Target sequence: MGFATARSGAVASVFNNMGAAATFIPLSGNAVSCTVRLKHEDAALPGGYEALVQARKYTIRYQISDINRNVYDGEYFEISGTRYYCGEMIDTENPDLTRKVAVTIE

Starting binder, a 91-residue minibinder: HHHHSSSKVKKLIKKIQKKEKKAIKAVKKKASKKELKKAIKDANDEVTDEMLDALEDEDLTLEDIQELMNIFLKFDMMKDIKDLIKKAAKQ

Backbone model:
């Protein structure tokens, strides 16, 4: 068992134990079962419209072993009946293991 | 670029231990169930993100992976209030 397999296996173990089950809905092709890390983008904002927009912003970190590509506008993750629509990709330390995407609830 | 249980991995271990001690201290202060659940969740989320970043580090070695996964198994046992209370009682 080599280093790369050990590393990807360790990443998968973290996701399996500390992640959320999700379904990824591509624009074309079949839905993909995956395990993701969902994080709310908390910010201390004044009241009003900007606070409501920020409250709907999250990031999703996913494994390349589940989805071996970037994700795009119009695609979404479904977690516990909530749809998180994909926006801008966010860099990770190793994009061959995990990637992050800004997502919003609609 | 250190390859002997690098200083980065050792710093992460100390961070996890500090967060664990903080959570145990909150239990000893008789925090409410709601406050304890939030503290555990926040600590778990933060440690998990740091764990993934460490596993993605370019200087990572096979020994580092083994050490991180051993820590992860111990950390996973702090997932709920019962485990945290048990740990506080033993200190």
């Amino acid at each position: 068992m080599g280093f790369a397999t050990a590393r990807s296996g360790a990443v998968a173990s973290v996701f399996n134990n500390m992640g959320a089950a999700a379904t990824f809905i591509p624009l074309s092709g079949n839905a993909v079962s995956c395990t993701v890390r969902l994080k709310h983008e908390d910010a201390a904002l004044p009241g009003g419209y900007e606070a409501l927009v920020q409250a709907r912003k999250y990031t999703i970190r996913y494994q390349i072993s589940d989805i071996n590509r970037n994700v795009y506008d119009g695609e979404y993750f479904e977690i516990s009946g909530t749809r998180y629509y994909c926006g801008e990709m966010i860099d990770t330390e190793n994009p061959d293991l995990t990637r992050k995407v800004a997502v919003t609830i609609e | 670029h250190h390859h002997h249980s690098s200083s980065k991995v050792k710093k992460l271990i100390k961070k996890i231990q500090k967060k664990e001690k903080k959570a145990i201290k909150a239990v000893k202060k008789k925090a409410s169930k709601k406050e304890l659940k939030k503290a555990i969740k926040d600590a778990n989320d933060e440690v998990t993100d740091e764990m993934l970043d460490a596993l993605e580090d370019e200087d990572l070695t096979l020994e580092d992976i083994q050490e991180l996964m051993n820590i992860f198994l111990k950390f996973d046992m702090m997932k709920d209030i019962k485990d945290l209370i048990k740990k506080a009682a033993k200190q």

The target was a head-tail joining protein from a viral metagenome. Its site combined a largely nonpolar helical face (F3 to M18), charged strand residues (R37, K39, R61, K100) and the stretch from T92 to T98. The binder faced it with its second and third helices and the loop between them. All structures and outcomes here were computed, and none was tested experimentally.

## Variant 1

With F to I at position 72 and F to W at 75, predicted association was favored over the starting design. On helix 3, I72 packed against target S13 and V14, giving up M18, while W75 settled against M18, which F75 had only grazed. The larger ring may have covered that methionine better. This became the incumbent, the design to beat.

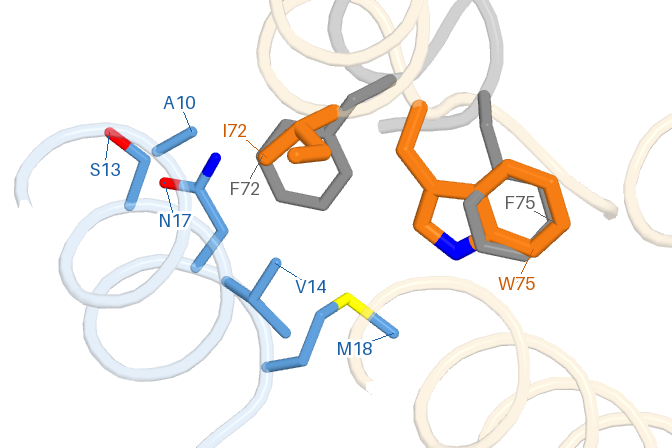
Substitutions at 72 and 75 near target V14, N17 and M18, with old side chains gray, new ones orange and target residues blue. Throughout, dashed lines are the polar contacts of just the one model drawn; the text goes by what most predictions agree on, which may be fewer bonds.

## Variant 2

After D to G at position 45 and E to Y at 56, the modelled hold was far weaker, with no reliable pose. Both acids lay on helix 2: D45 had paired with target R37, and E56 with R61 while hydrogen-bonding to E93, N94 and T98. Losing either charge could have mattered.

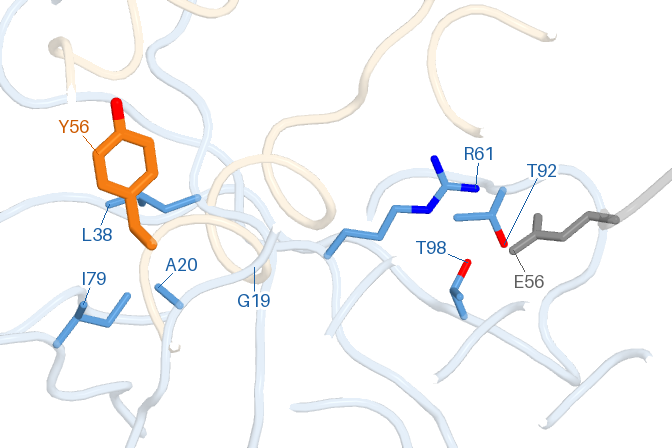
E to Y at 56, overlaid on the incumbent's pose, near target R61 and T98.

## Variant 3

Upon T to S at position 48, E to A at 50, L to Q at 62 and I to L at 65, the complex was predicted to form about as readily. S48 added a hydrogen bond to target R37, Q62 and L65 preserved the packing around target F3, and position 50 stayed out of contact. The incumbent remained.

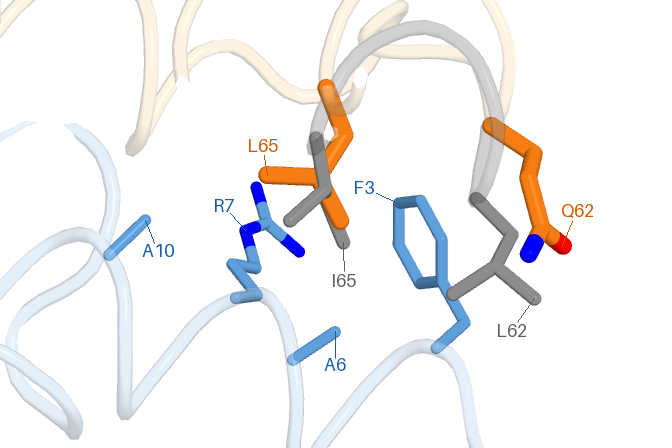
Substitutions at 62 and 65 beside target F3, A6 and R7.

## Variant 4

The variant with L to G at position 62 and L to F at 73 was a far weaker predicted binder. G62 scarcely reached target F3, binder I65 lost A6, and F73 made no lasting contact. Glycine may have both removed packing and loosened helix 3.

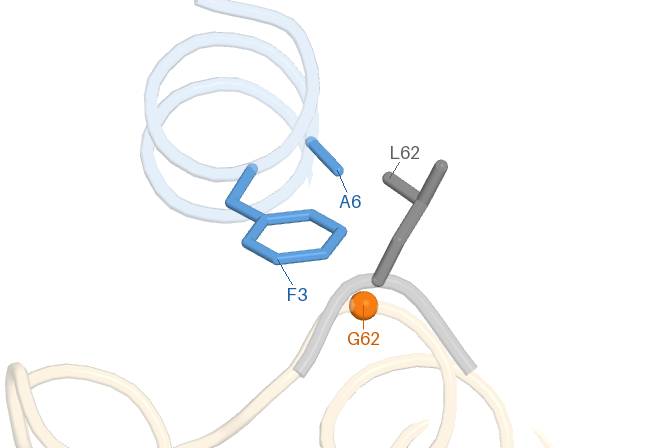
L to G at 62 beside target F3 and A6.

## Variant 5

With E to N at position 56 and L to V at 62, predicted engagement faded. V62 still met target F3. The shorter, neutral N56 hydrogen-bonded to target T98 but lost the R61 salt bridge and the bonds to E93 and N94, suggesting that glutamate's reach and charge mattered.

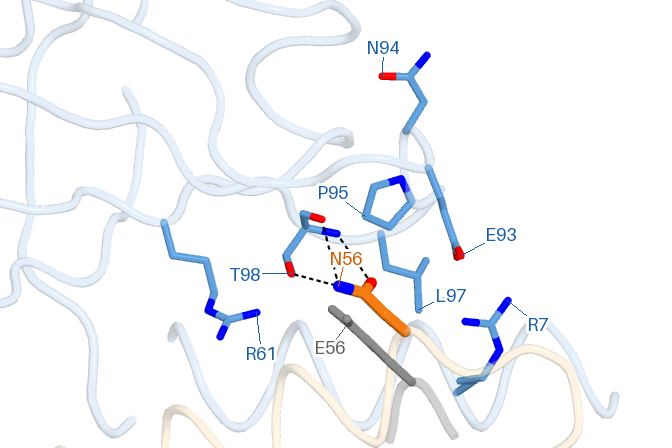
E to N at 56 among target R61, N94, P95 and T98.

## Variant 6

For K to R at position 41, L to F at 52, L to I at 60 and D to A at 76, predicted association was favored over the incumbent. F52 gave up target V11 but added R37 and T98, its ring plausibly filling more space between helix and strands. A76 gained target N17, I60 kept F3 but not R7, and R41 made no lasting contact. All four were carried forward.

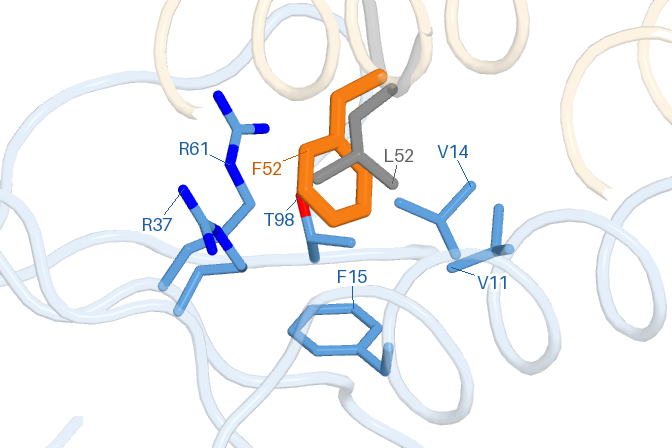
L to F at 52 among target V14, F15, R37, R61 and T98.

## Variant 7

After L to Y at position 55 and A to S at 76, the modelled hold was far weaker. L55, on helix 2, had nestled against target A10 and V11; Y55 met N94 instead, in a shifted pose, and S76 lost N17. Tyrosine may have been too bulky for leucine's place.

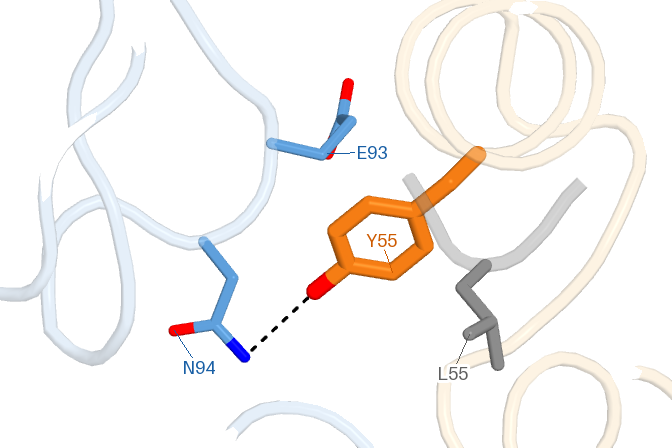
L to Y at 55 near target E93 and N94, with the old binder overlaid on the new pose.

## Variant 8

Upon E to Y at position 56 and I to D at 65, the complex was predicted to form far less readily, and no dependable pose emerged. The pair removed the charge that met target R61 and put an acid where I65 had covered target F3 and A6. Either could have been costly.

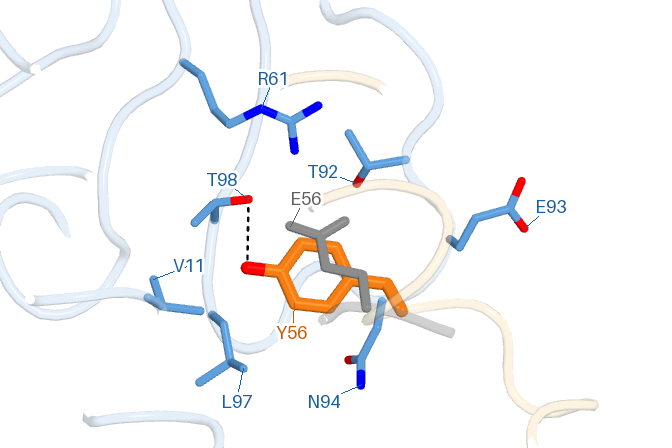
E to Y at 56 near target R61, E93, N94 and T98.

## Variant 9

The variant with F to L at position 52, E to H at 58, L to V at 62 and I to A at 65 was a far weaker predicted binder. L52 regained target V11 but surrendered R37 and T98, while A65 kept only F3. V62 met target F3, and H58, in the loop, stayed peripheral. Smaller side chains probably left the interface underfilled.

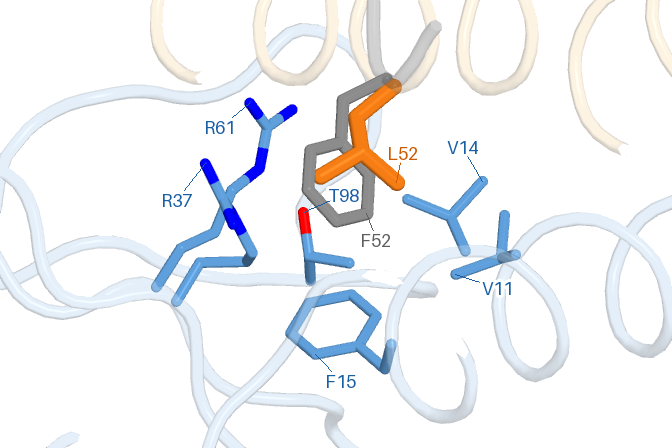
F to L at 52 among target V11, V14, R37 and T98.

## Variant 10

With T to K at position 48 and L to A at 62, predicted engagement faded sharply. On helix 2, K48 brought a positive charge beside target R37, where threonine had packed, a likely source of repulsion. The pose shifted, A62 met target A6 and R7, and binder F52 lost R61 and T98.

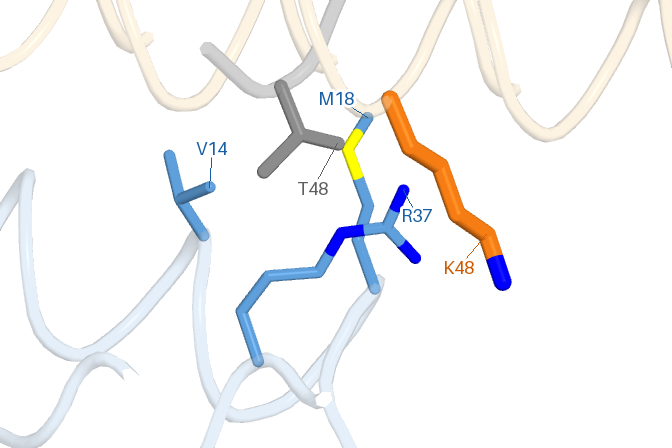
T to K at 48 near target V14, M18 and R37.

## Variant 11

For I to F at position 60, I to N at 65, M to L at 69 and A to R at 76, predicted association was disfavored relative to the incumbent. F60 kept target F3, but polar N65 left it, L69 lost S13 and R76 lost N17. Thinner packing along helix 3 may explain the decline.

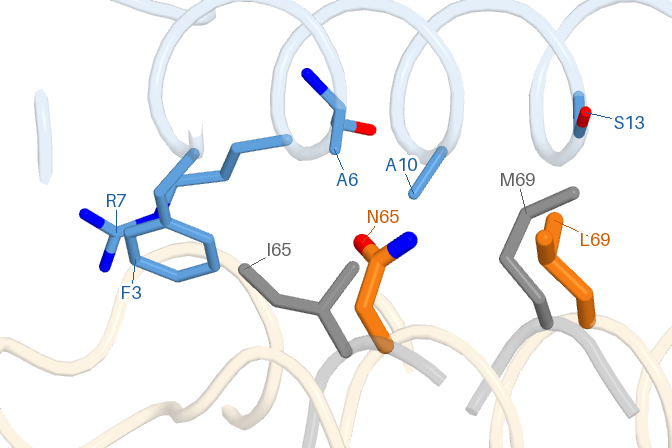
Substitutions at 65 and 69 along target F3, A6, A10 and S13.

## Variant 12

After F to K at position 52, E to M at 58, I to Y at 60 and I to W at 65, the modelled hold was far weaker, with no trustworthy pose. Lysine replaced a ring that had lain against target R37 and R61, and larger residues replaced those on target F3. Repulsion and crowding were both plausible.

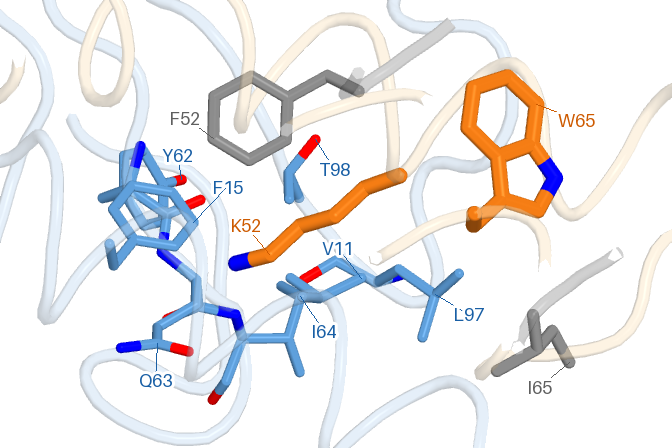
Substitutions at 52 and 65, overlaid on the incumbent's pose, with target V11, F15, L97 and T98.

## Variant 13

Upon I to Y at position 60 and L to R at 62, the complex was predicted to form far less readily. Y60 only skimmed target F3, which R62 now contacted, while binder I65 lost A6 and I72 lost S13. These modest changes did not fully explain so large a drop.

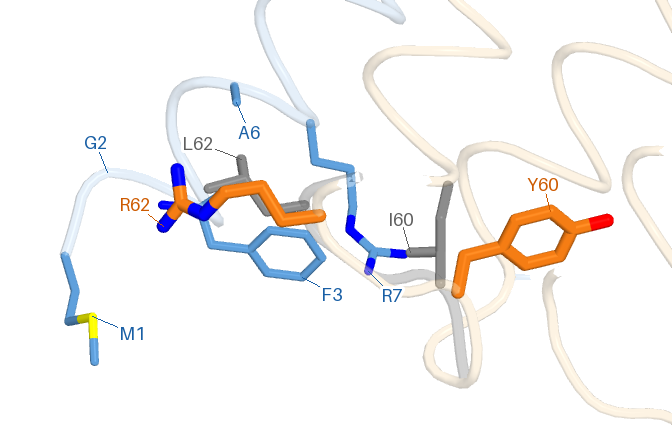
Substitutions at 60 and 62 around target F3, A6 and R7.

## Variant 14

The variant with K to T at position 15, D to K at 42, D to E at 49 and I to L at 65 was a stronger predicted binder. On helix 2, D49 had paired with target K39; the longer E49 packed against it and formed salt bridges with R61 and K100, a plausible source of the gain. L65 preserved isoleucine's contacts, T15 and K42 had little or none, and binder K8 newly paired with target E93. This became the incumbent.

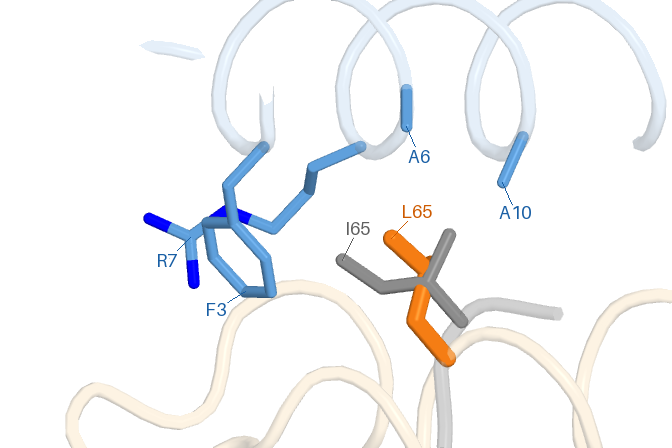
I to L at 65 against target F3, A6, R7 and A10.

## Variant 15

With F to W at position 52 and L to S at 55, predicted engagement faded sharply, leaving no reliable pose. Tryptophan may have overfilled phenylalanine's space by target V14 and F15, or small, polar serine may have left target A10 and V11 uncovered.

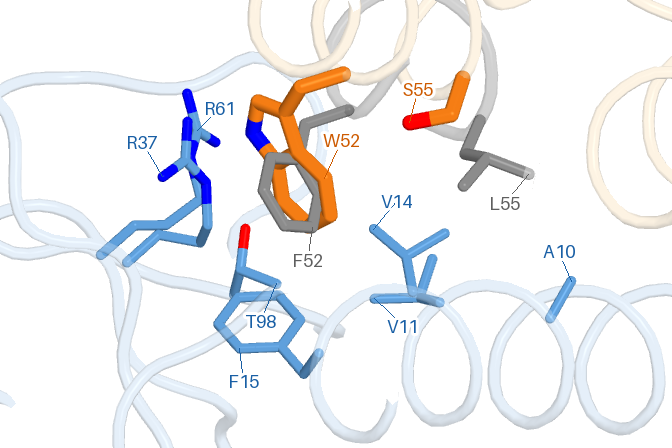
Substitutions at 52 and 55 near target A10, V11, V14 and F15.

## Variant 16

For E to V at position 49 and L to V at 55, predicted association was strongly disfavored relative to the incumbent. The pose moved: V49 lay against target E93, without the former salt bridges, and V55 left A10 and V11, only brushing M18. Valine lacked glutamate's charge and perhaps leucine's reach.

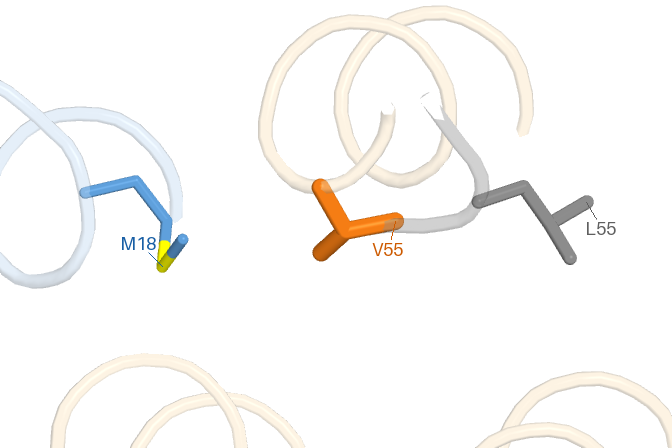
L to V at 55 near target M18, with the old binder overlaid on the new pose.

## Variant 17

After L to P at position 62 and K to L at 79, the modelled hold was stronger. P62 still packed on target F3 and L79 on M18, which binder N44 now also met. Proline can suit the start of a helix, and leucine is a natural partner for methionine, though neither was tested alone. Both were kept.

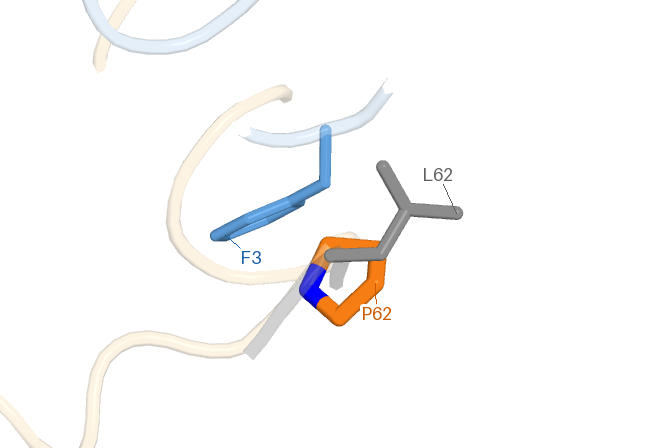
L to P at 62 beside target F3.

## The final design

Variant 17 was the best overall, with a confidently modelled interface and far stronger predicted binding than the start.

Final sequence: HHHHSSSKVKKLIKTIQKKEKKAIKAVKKKASKKELKKAIRKANDEVTEEMFDALEDEDITPEDLQELMNIILKWAMMLDIKDLIKKAAKQ

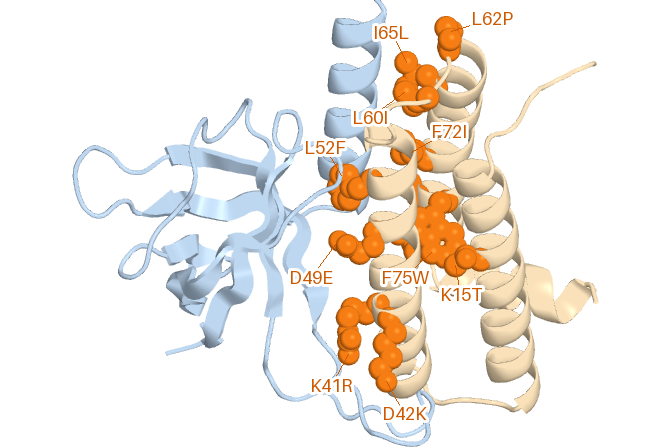
The final complex, with the target pale blue, the binder pale orange and side chains that differ from the start as orange spheres.

Because substitutions always came in groups, each preference was an inference. Along the target's helix, the predictions favored fitted nonpolar side chains on the binder: F52 against V14 and F15, L55 against A10 and V11, and I60 with leucine or isoleucine at 65 around F3. Binder I72, W75, A76 and L79 extended that cover from target S13 to M18. Position 62 accepted leucine, glutamine or proline.

Opposite the target's basic strands, the predictions favored acids: binder D45 for R37, E49 for R61 and K100, and E56 for R61 and the backbone of E93 and N94, with a small threonine or serine at 48. They disfavored variants that removed those acids, put lysine at 48 or 52, replaced F52 or L55 with larger or smaller residues, or made position 65 tiny, polar or bulky.